The site addressed here, on the probable chemoreceptor glutamine deamidase CheD from Bacillota, posed a problem of mixed chemistry. Its loops presented aromatic and aliphatic side chains alongside charges and backbone amides, so a binder had to cover nonpolar surface while compensating any polar group it removed from water.

Target sequence: MELTVGLGEYIISDKENDIIRTYALASCVGVTAYSPVKKMAGMIHVVLPYPFDNNDRKERPGYFAETGIPLLINTMCIKYGCRKEDLVIQMYGGADSRFHNDVYNVGRRNIDAVKHKLYELGLKIHKDDLHGIESRTLIMEVKTGLVRVYRQPIF

Starting minibinder, 75 residues: QRFRFVLSNLDDDGDVDLSGLSEEERSIFRNVALDASQQALAMVQAAIEAGSSIRRASVPMRLIGRKFRATVEAV

Structure prediction before any mutation:
Amino acid sequence: MELTVGLGEYIISDKENDIIRTYALASCVGVTAYSPVKKMAGMIHVVLPYPFDNNDRKERPGYFAETGIPLLINTMCIKYGCRKEDLVIQMYGGADSRFHNDVYNVGRRNIDAVKHKLYELGLKIHKDDLHGIESRTLIMEVKTGLVRVYRQPIF
Amino acid sequence: QRFRFVLSNLDDDGDVDLSGLSEEERSIFRNVALDASQQALAMVQAAIEAGSSIRRASVPMRLIGRKFRATVEAV
Repeated sequence: MELTVGLGEYIISDKENDIIRTYALASCVGVTAYSPVKKMAGMIHVVLPYPFDNNDRKERPGYFAETGIPLLINTMCIKYGCRKEDLVIQMYGGADSRFHNDVYNVGRRNIDAVKHKLYELGLKIHKDDLHGIESRTLIMEVKTGLVRVYRQPIF
Repeated sequence: QRFRFVLSNLDDDGDVDLSGLSEEERSIFRNVALDASQQALAMVQAAIEAGSSIRRASVPMRLIGRKFRATVEAV
């Protein structure tokens, strides 16, 4: 079954025939986690580095690196029994801003925040493809944990 | 193949009201709106490639006190 991860969403599957996909990571960052021991795959589509207030934190935790990364990892480990030391972590996206005078630089801040949260959790990044001027679509096979990356120009 | 891009208020399909947003919030809005538009474009392109008759996709967003929709249509 093809499962689509939208902005600020995450999906976890252990069904070997599932494909987990997220479209068009521009400034957003996609993070994948795979347990080869449990044959379990997870993907999150992070939109922003941290919540604006407690309402965002509570209502939309998957939108933010600060809340969404721990949510993905703790769900896989605590709820579904993955061991953190088994997880293969990959991250993609965080394209450079195409806007003149971008004072915030969402892409760079997302990359930094995701890396920071992964480090705090004691997780190393196995593979990444970050920054740049293209959007990235990820397709992850639950059976193998393979992540294919398809790049498109940002308009 | 040509595509039309529209950004609209989620409630009434009017213009998105950016009044009262700080410069930082406007920067966040522009980037997230672009992300939503890129996702909608990718969805339409995938549908066309699959031979579907779908030519339009929308991505709703709720952020920074605003509700909006990014829509892409193949024309």

All structures and outcomes below came from computational prediction, and none was confirmed by experiment. In the starting model, the binder's first helix ran from target Y104 past target S27 to target Y23, while its second strand and the following loop faced target L7, F52 and Y63. Each design was made from the running best and compared with it. Changes always refer to the binder, and target residues are marked as such.

If E23D were made, predicted binding would probably be about the same. Binder E23 had touched target V103, whereas the shorter aspartate found no stable partner, suggesting that this contact contributed little. The starting design remained the running best.

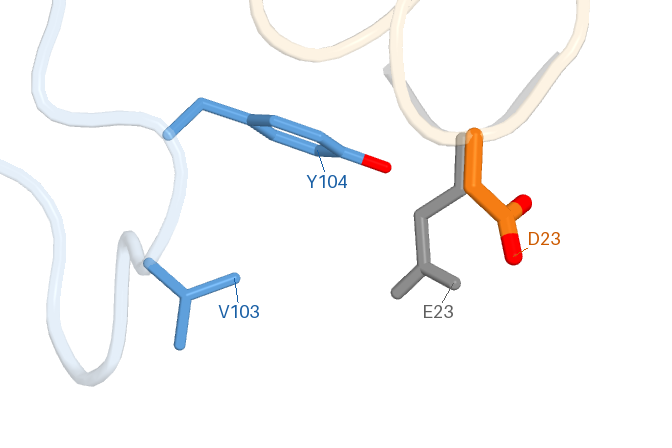
Binder change E23D, with the old side chain in gray, the new one in orange, and target V103 and Y104 in blue. Here and below, any dashes link polar atoms that lie close in one sampled model; only those that persist from model to model count as bonds in the text.

The D35R+A46L design's predicted affinity seemed far lower than that of the running best. Binder D35 had hydrogen-bonded to the side chain and backbone of target S27, and binder A46 had rested against target Y23. The variant could not be placed reliably on the target, so neither larger side chain could be singled out, and both were dropped.

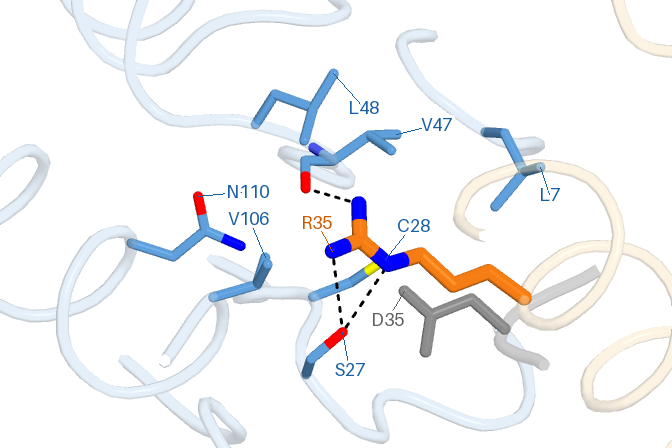
D35R among target L7, S27, C28, V47, L48 and V106.

R30L left an about equally good binder in the prediction and was not kept. Leucine met target F99 as arginine had, although binder L63 lost touch with target L48. A stretch of hydrocarbon apparently sufficed beside this ring, with or without a charge.

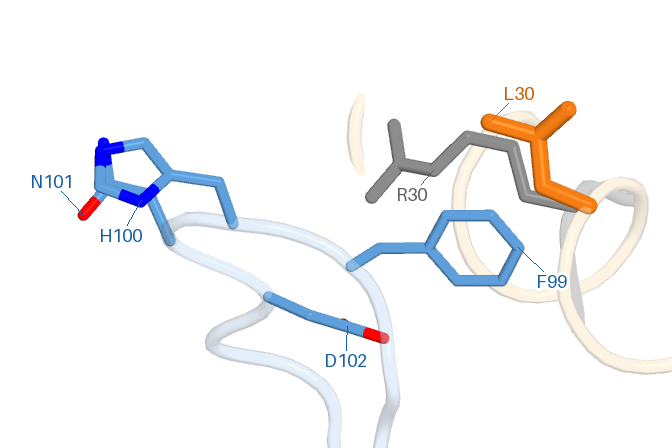
R30L beside target F99, H100, N101 and D102.

With E24M+N31A, binding was predicted to improve, and this design became the running best. Methionine preserved the contact with target Y104. Alanine stayed against target V106 but gave up target F99 and a hydrogen bond to target D102. Meanwhile, binder D35 gained hydrogen bonds to the backbone of target A26 and C28, perhaps because a smaller residue one turn away let the helix settle closer.

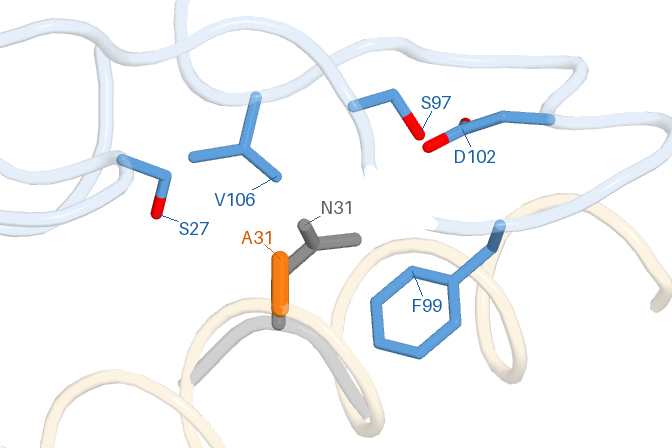
N31A with target S27, S97, F99, D102 and V106.

The computed affinity of the M61D design fell far below that of the running best, which was retained. Binder M61, on the second strand, had only grazed target L7 and Y63. The variant gave no dependable bound arrangement, so contacts could not explain the drop.

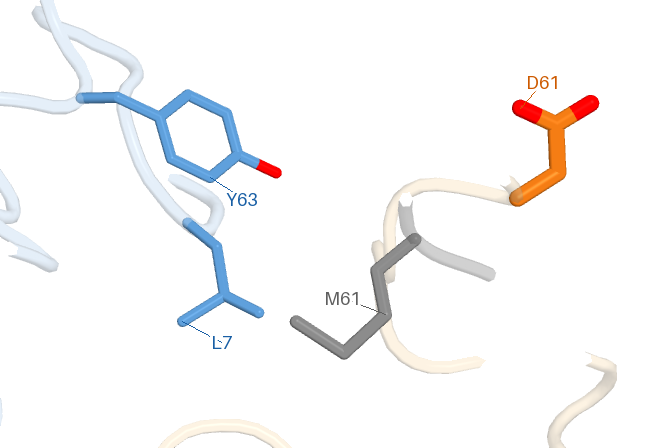
M61D, laid onto the earlier design's pose, near target L7 and Y63.

A57V+I64F produced a stronger predicted binder and was carried forward. In the binder's loop, I64 had only brushed target F52, whereas phenylalanine lay against it, and binder I28 gained contact with target V106. Position 57 had no lasting target contact before or after. Pairing of the aromatic rings was a plausible cause, although an indirect effect of valine, which suits strands, could not be excluded.

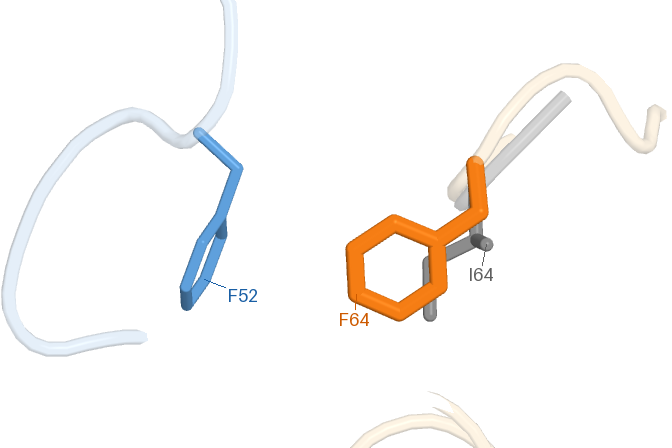
I64F next to target F52.

Introducing L34P+D35S was expected to compromise binding, and the pair was set aside. Proline kept target I154 but lost target R98. Serine hydrogen-bonded to the backbone of target A24 and A26, without aspartate's bonds to target S27 and C28, and several contacts shifted along the helix. Distortion by proline, which lacks an amide hydrogen, or serine's shorter reach could have been responsible.

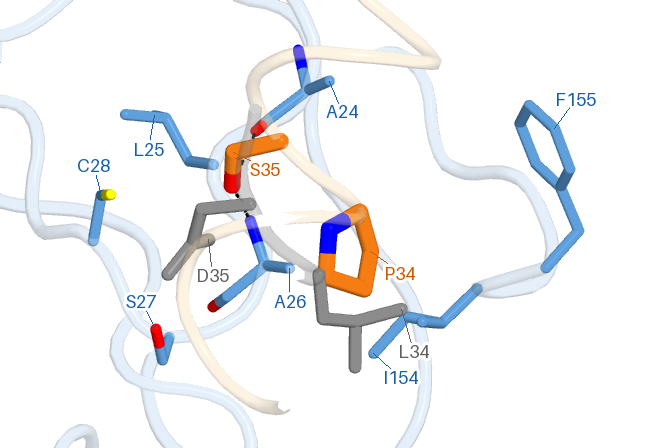
L34P+D35S with target A24 through C28, I154 and F155.

Seemingly, the M24E reversion had about the same predicted affinity as the running best, so M24 stayed. Glutamate and methionine both lay along target Y104. This suggested that N31A had supplied most of the earlier gain from E24M+N31A.

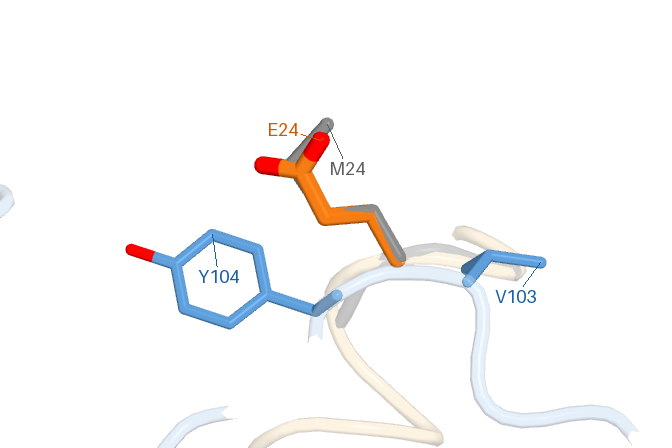
M24E beside target V103 and Y104.

R30V+V59Y left a weaker binder in the model and was not adopted. Valine still met target F99, and tyrosine turned a marginal contact with target L7 into a closer one with a hydrogen bond to its backbone. However, binder D35 lost its bond to target A26, and binder L34 lost target R98. The gain at the strand may have come at the expense of the helix's fit.

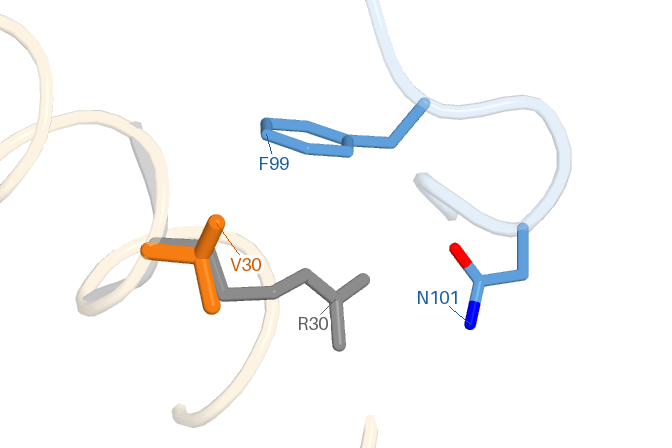
R30V near target F99 and N101.

If S27W+D35Q were made, modelled binding would probably be little altered, and the running best stood. Tryptophan reached target F99, N101 and D102, where serine had only skimmed that loop. Glutamine hydrogen-bonded to the backbone of target A24, A26, S27 and C28, while binder E23, I28 and Q39 lost target V103, V106 and L7, respectively. Position 35 may therefore have needed hydrogen bonding more than charge, unless tryptophan masked a cost.

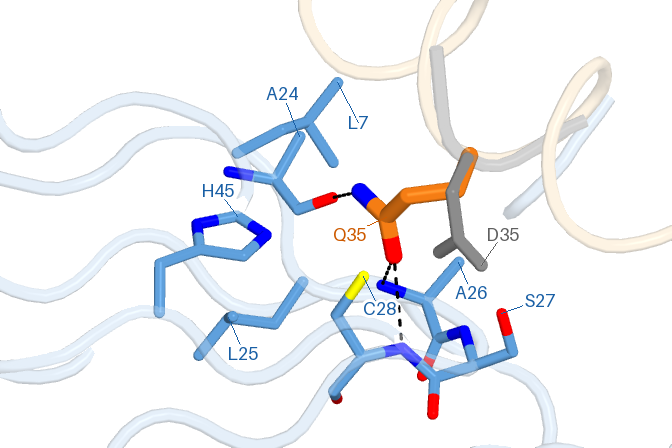
D35Q among target L7, A24 through C28 and H45.

Predicted affinity was far lower for I28M+M43P, which was discarded. Methionine at 28 retained target F52, Y104 and V106 but not target L48. Proline at 43 no longer engaged target Y23, and neither did binder A46. A disturbed helix was a reasonable explanation, though a poorer fit at 28 could also have contributed.

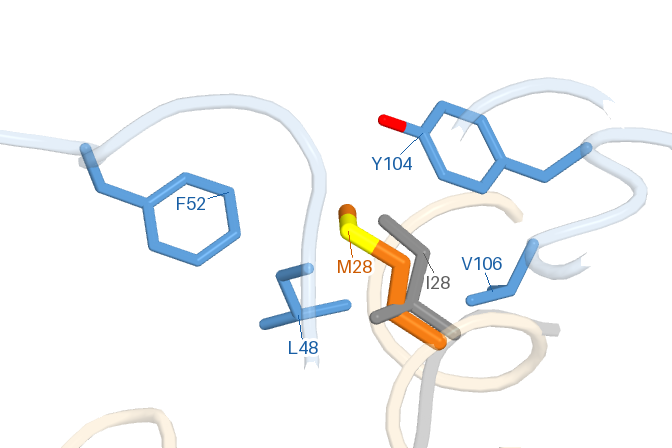
I28M with target L48, F52, Y104 and V106.

M24Y+F64S made a much weaker predicted binder and was rejected. Tyrosine maintained contact with target Y104, but serine hardly reached target F52 and R60. Binder I28 lost target Y104 and V106, and new hydrogen bonds from binder S27 and R62 evidently did not compensate. Since position 24 had tolerated another side chain, removal of the ring at 64 seemed the likelier cause, although it was not tested alone.

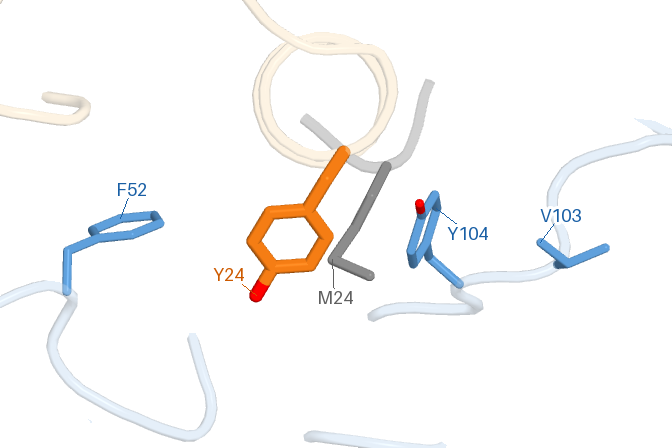
M24Y near target F52, V103 and Y104.

With E23H+I28P, binding was predicted to be severely compromised, and neither change was kept. Histidine lost target V103, and proline retained target F52 and Y104 without reaching target L48 or V106. Binder R62 also lost its salt bridges to target D56 and E59. Given the indifference to E23D, suspicion fell on proline, which could both strain the helix and underfill this hydrophobic patch.

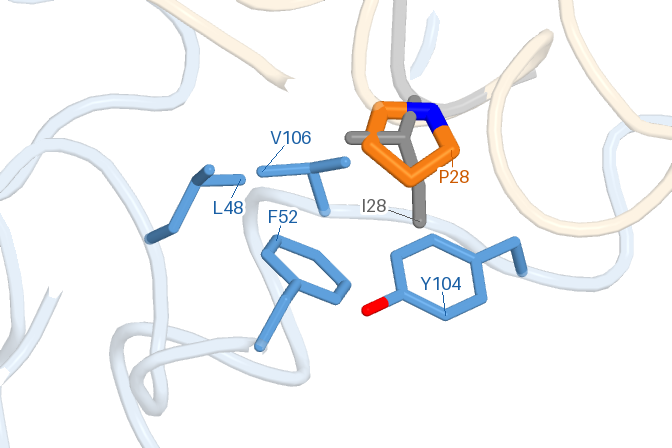
I28P among target L48, F52, Y104 and V106.

The Q38F+M43A design's computed affinity appeared far lower, leaving the running best in place. Phenylalanine touched target F155 as well as target I154, alanine still met target Y23, and binder L34 lost target R98. These contacts did not readily explain so large a drop, although losing a polar group at 38 or bulk at 43 might have mattered.

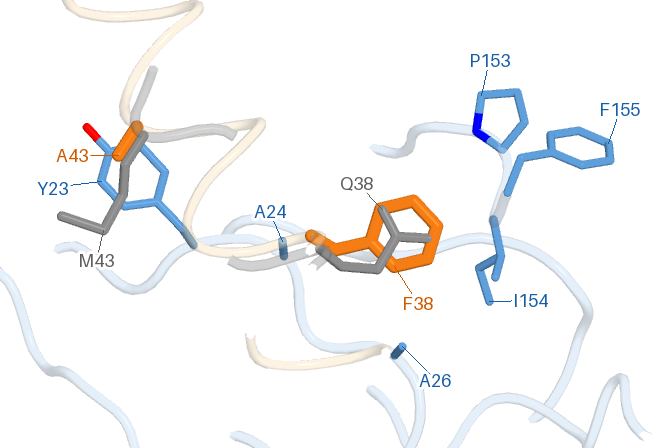
Q38F+M43A with target Y23, A24, A26, P153, I154 and F155.

M43E left predicted binding about as good as before and was not carried forward. Glutamate leaned against target Y23 as methionine had, suggesting that its methylene groups offered the ring a comparable surface.

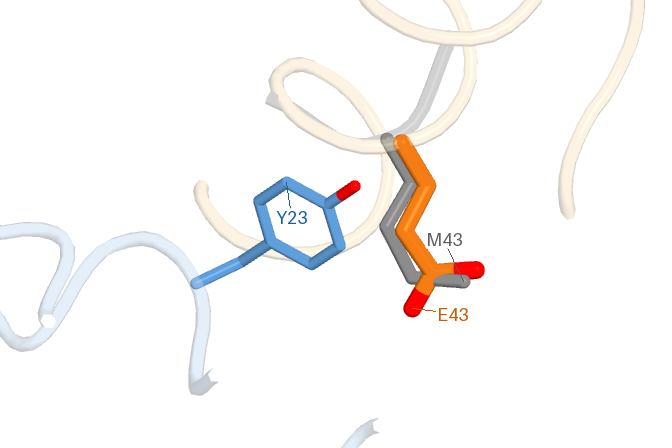
M43E next to target Y23.

If A46K+M61R were made, binding would be expected to suffer greatly, so the pair was dropped. Lysine still contacted target Y23 but brought a positive charge close to target R21. Arginine touched target L7 and hydrogen-bonded to target Y63, while binder D35 lost its bond to target A26. Repulsion was a plausible cause at either position, since target R60 lay near binder position 61.

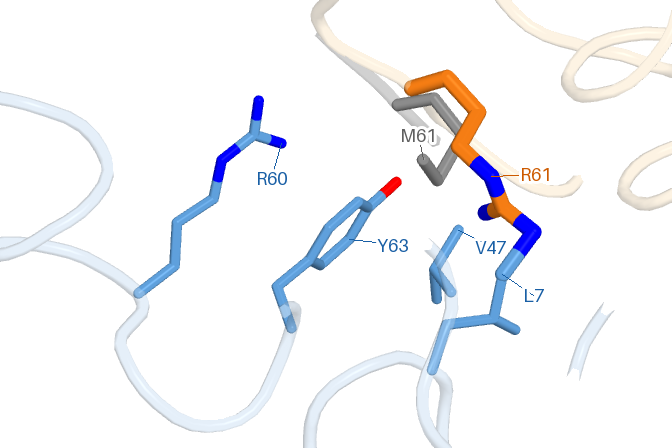
M61R among target L7, V47, R60 and Y63.

M61D, now made in the presence of A57V+I64F, had higher predicted affinity than the running best and replaced it. Aspartate preserved the contacts with target L7 and Y63, adding a salt bridge to target R60 and a hydrogen bond to target Y63. The same change had fared far worse earlier, so its effect depended on the background. Possibly the intervening changes steadied the strand and loop enough for these polar interactions to form.

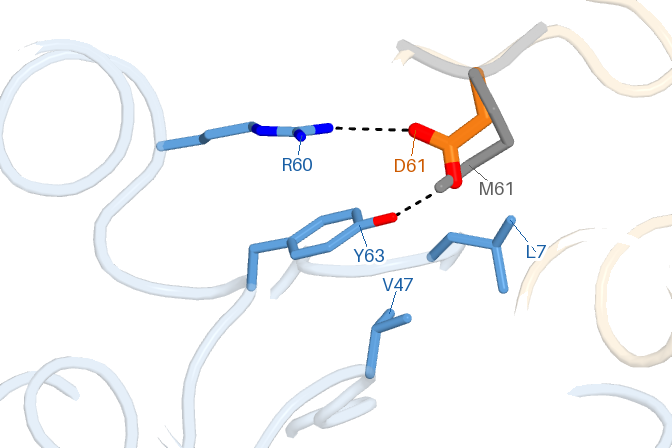
M61D with target L7, V47, R60 and Y63.

The best design overall was E24M+N31A+A57V+M61D+I64F, which had a confidently modelled interface and was predicted to bind far better than the start.

Final sequence: QRFRFVLSNLDDDGDVDLSGLSEMERSIFRAVALDASQQALAMVQAAIEAGSSIRRVSVPDRLFGRKFRATVEAV

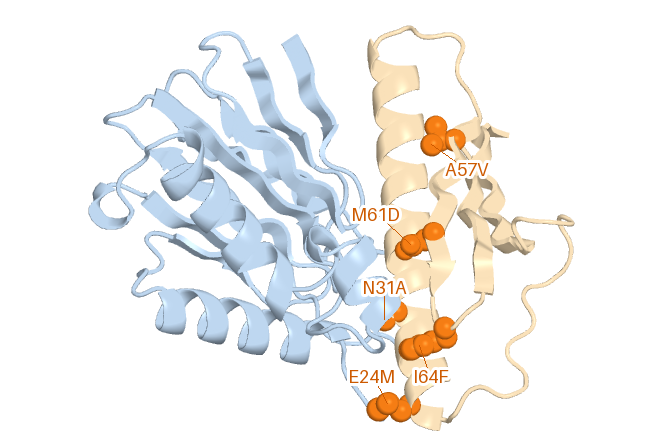
The final complex, with the target in pale blue, the binder in pale orange and side chains that differ from the start as orange spheres.

Taken together, the predictions favored a continuous binder helix with a polar center and hydrophobic flanks. At the center, binder position 35 hydrogen-bonded to the backbone of target A26, S27 and C28, a role filled by aspartate or, alongside S27W, by glutamine. A small residue appeared preferable at binder position 31. On one flank, binder I28 and V32 covered the patch formed by target V47, L48, F52, Y104 and V106. On the other, binder L34, Q38 and L41 met target I154 or F155, and binder A42, M43 and A46 met target Y23. Beyond the helix, the models favored an aromatic ring at binder position 64 against target F52 and, once V57 and F64 were present, aspartate at 61 beside target R60 and Y63.

Binder positions 23, 24, 30 and 43 tolerated the single changes tried. The features to avoid, all inferred from paired changes, were proline within the helix, arginine or serine at 35, serine at 64, and positive charge at 46 or 61 near the target's arginines. The combinations R30V+V59Y and Q38F+M43A were also disfavored, although each brought an aromatic side chain into contact with the target.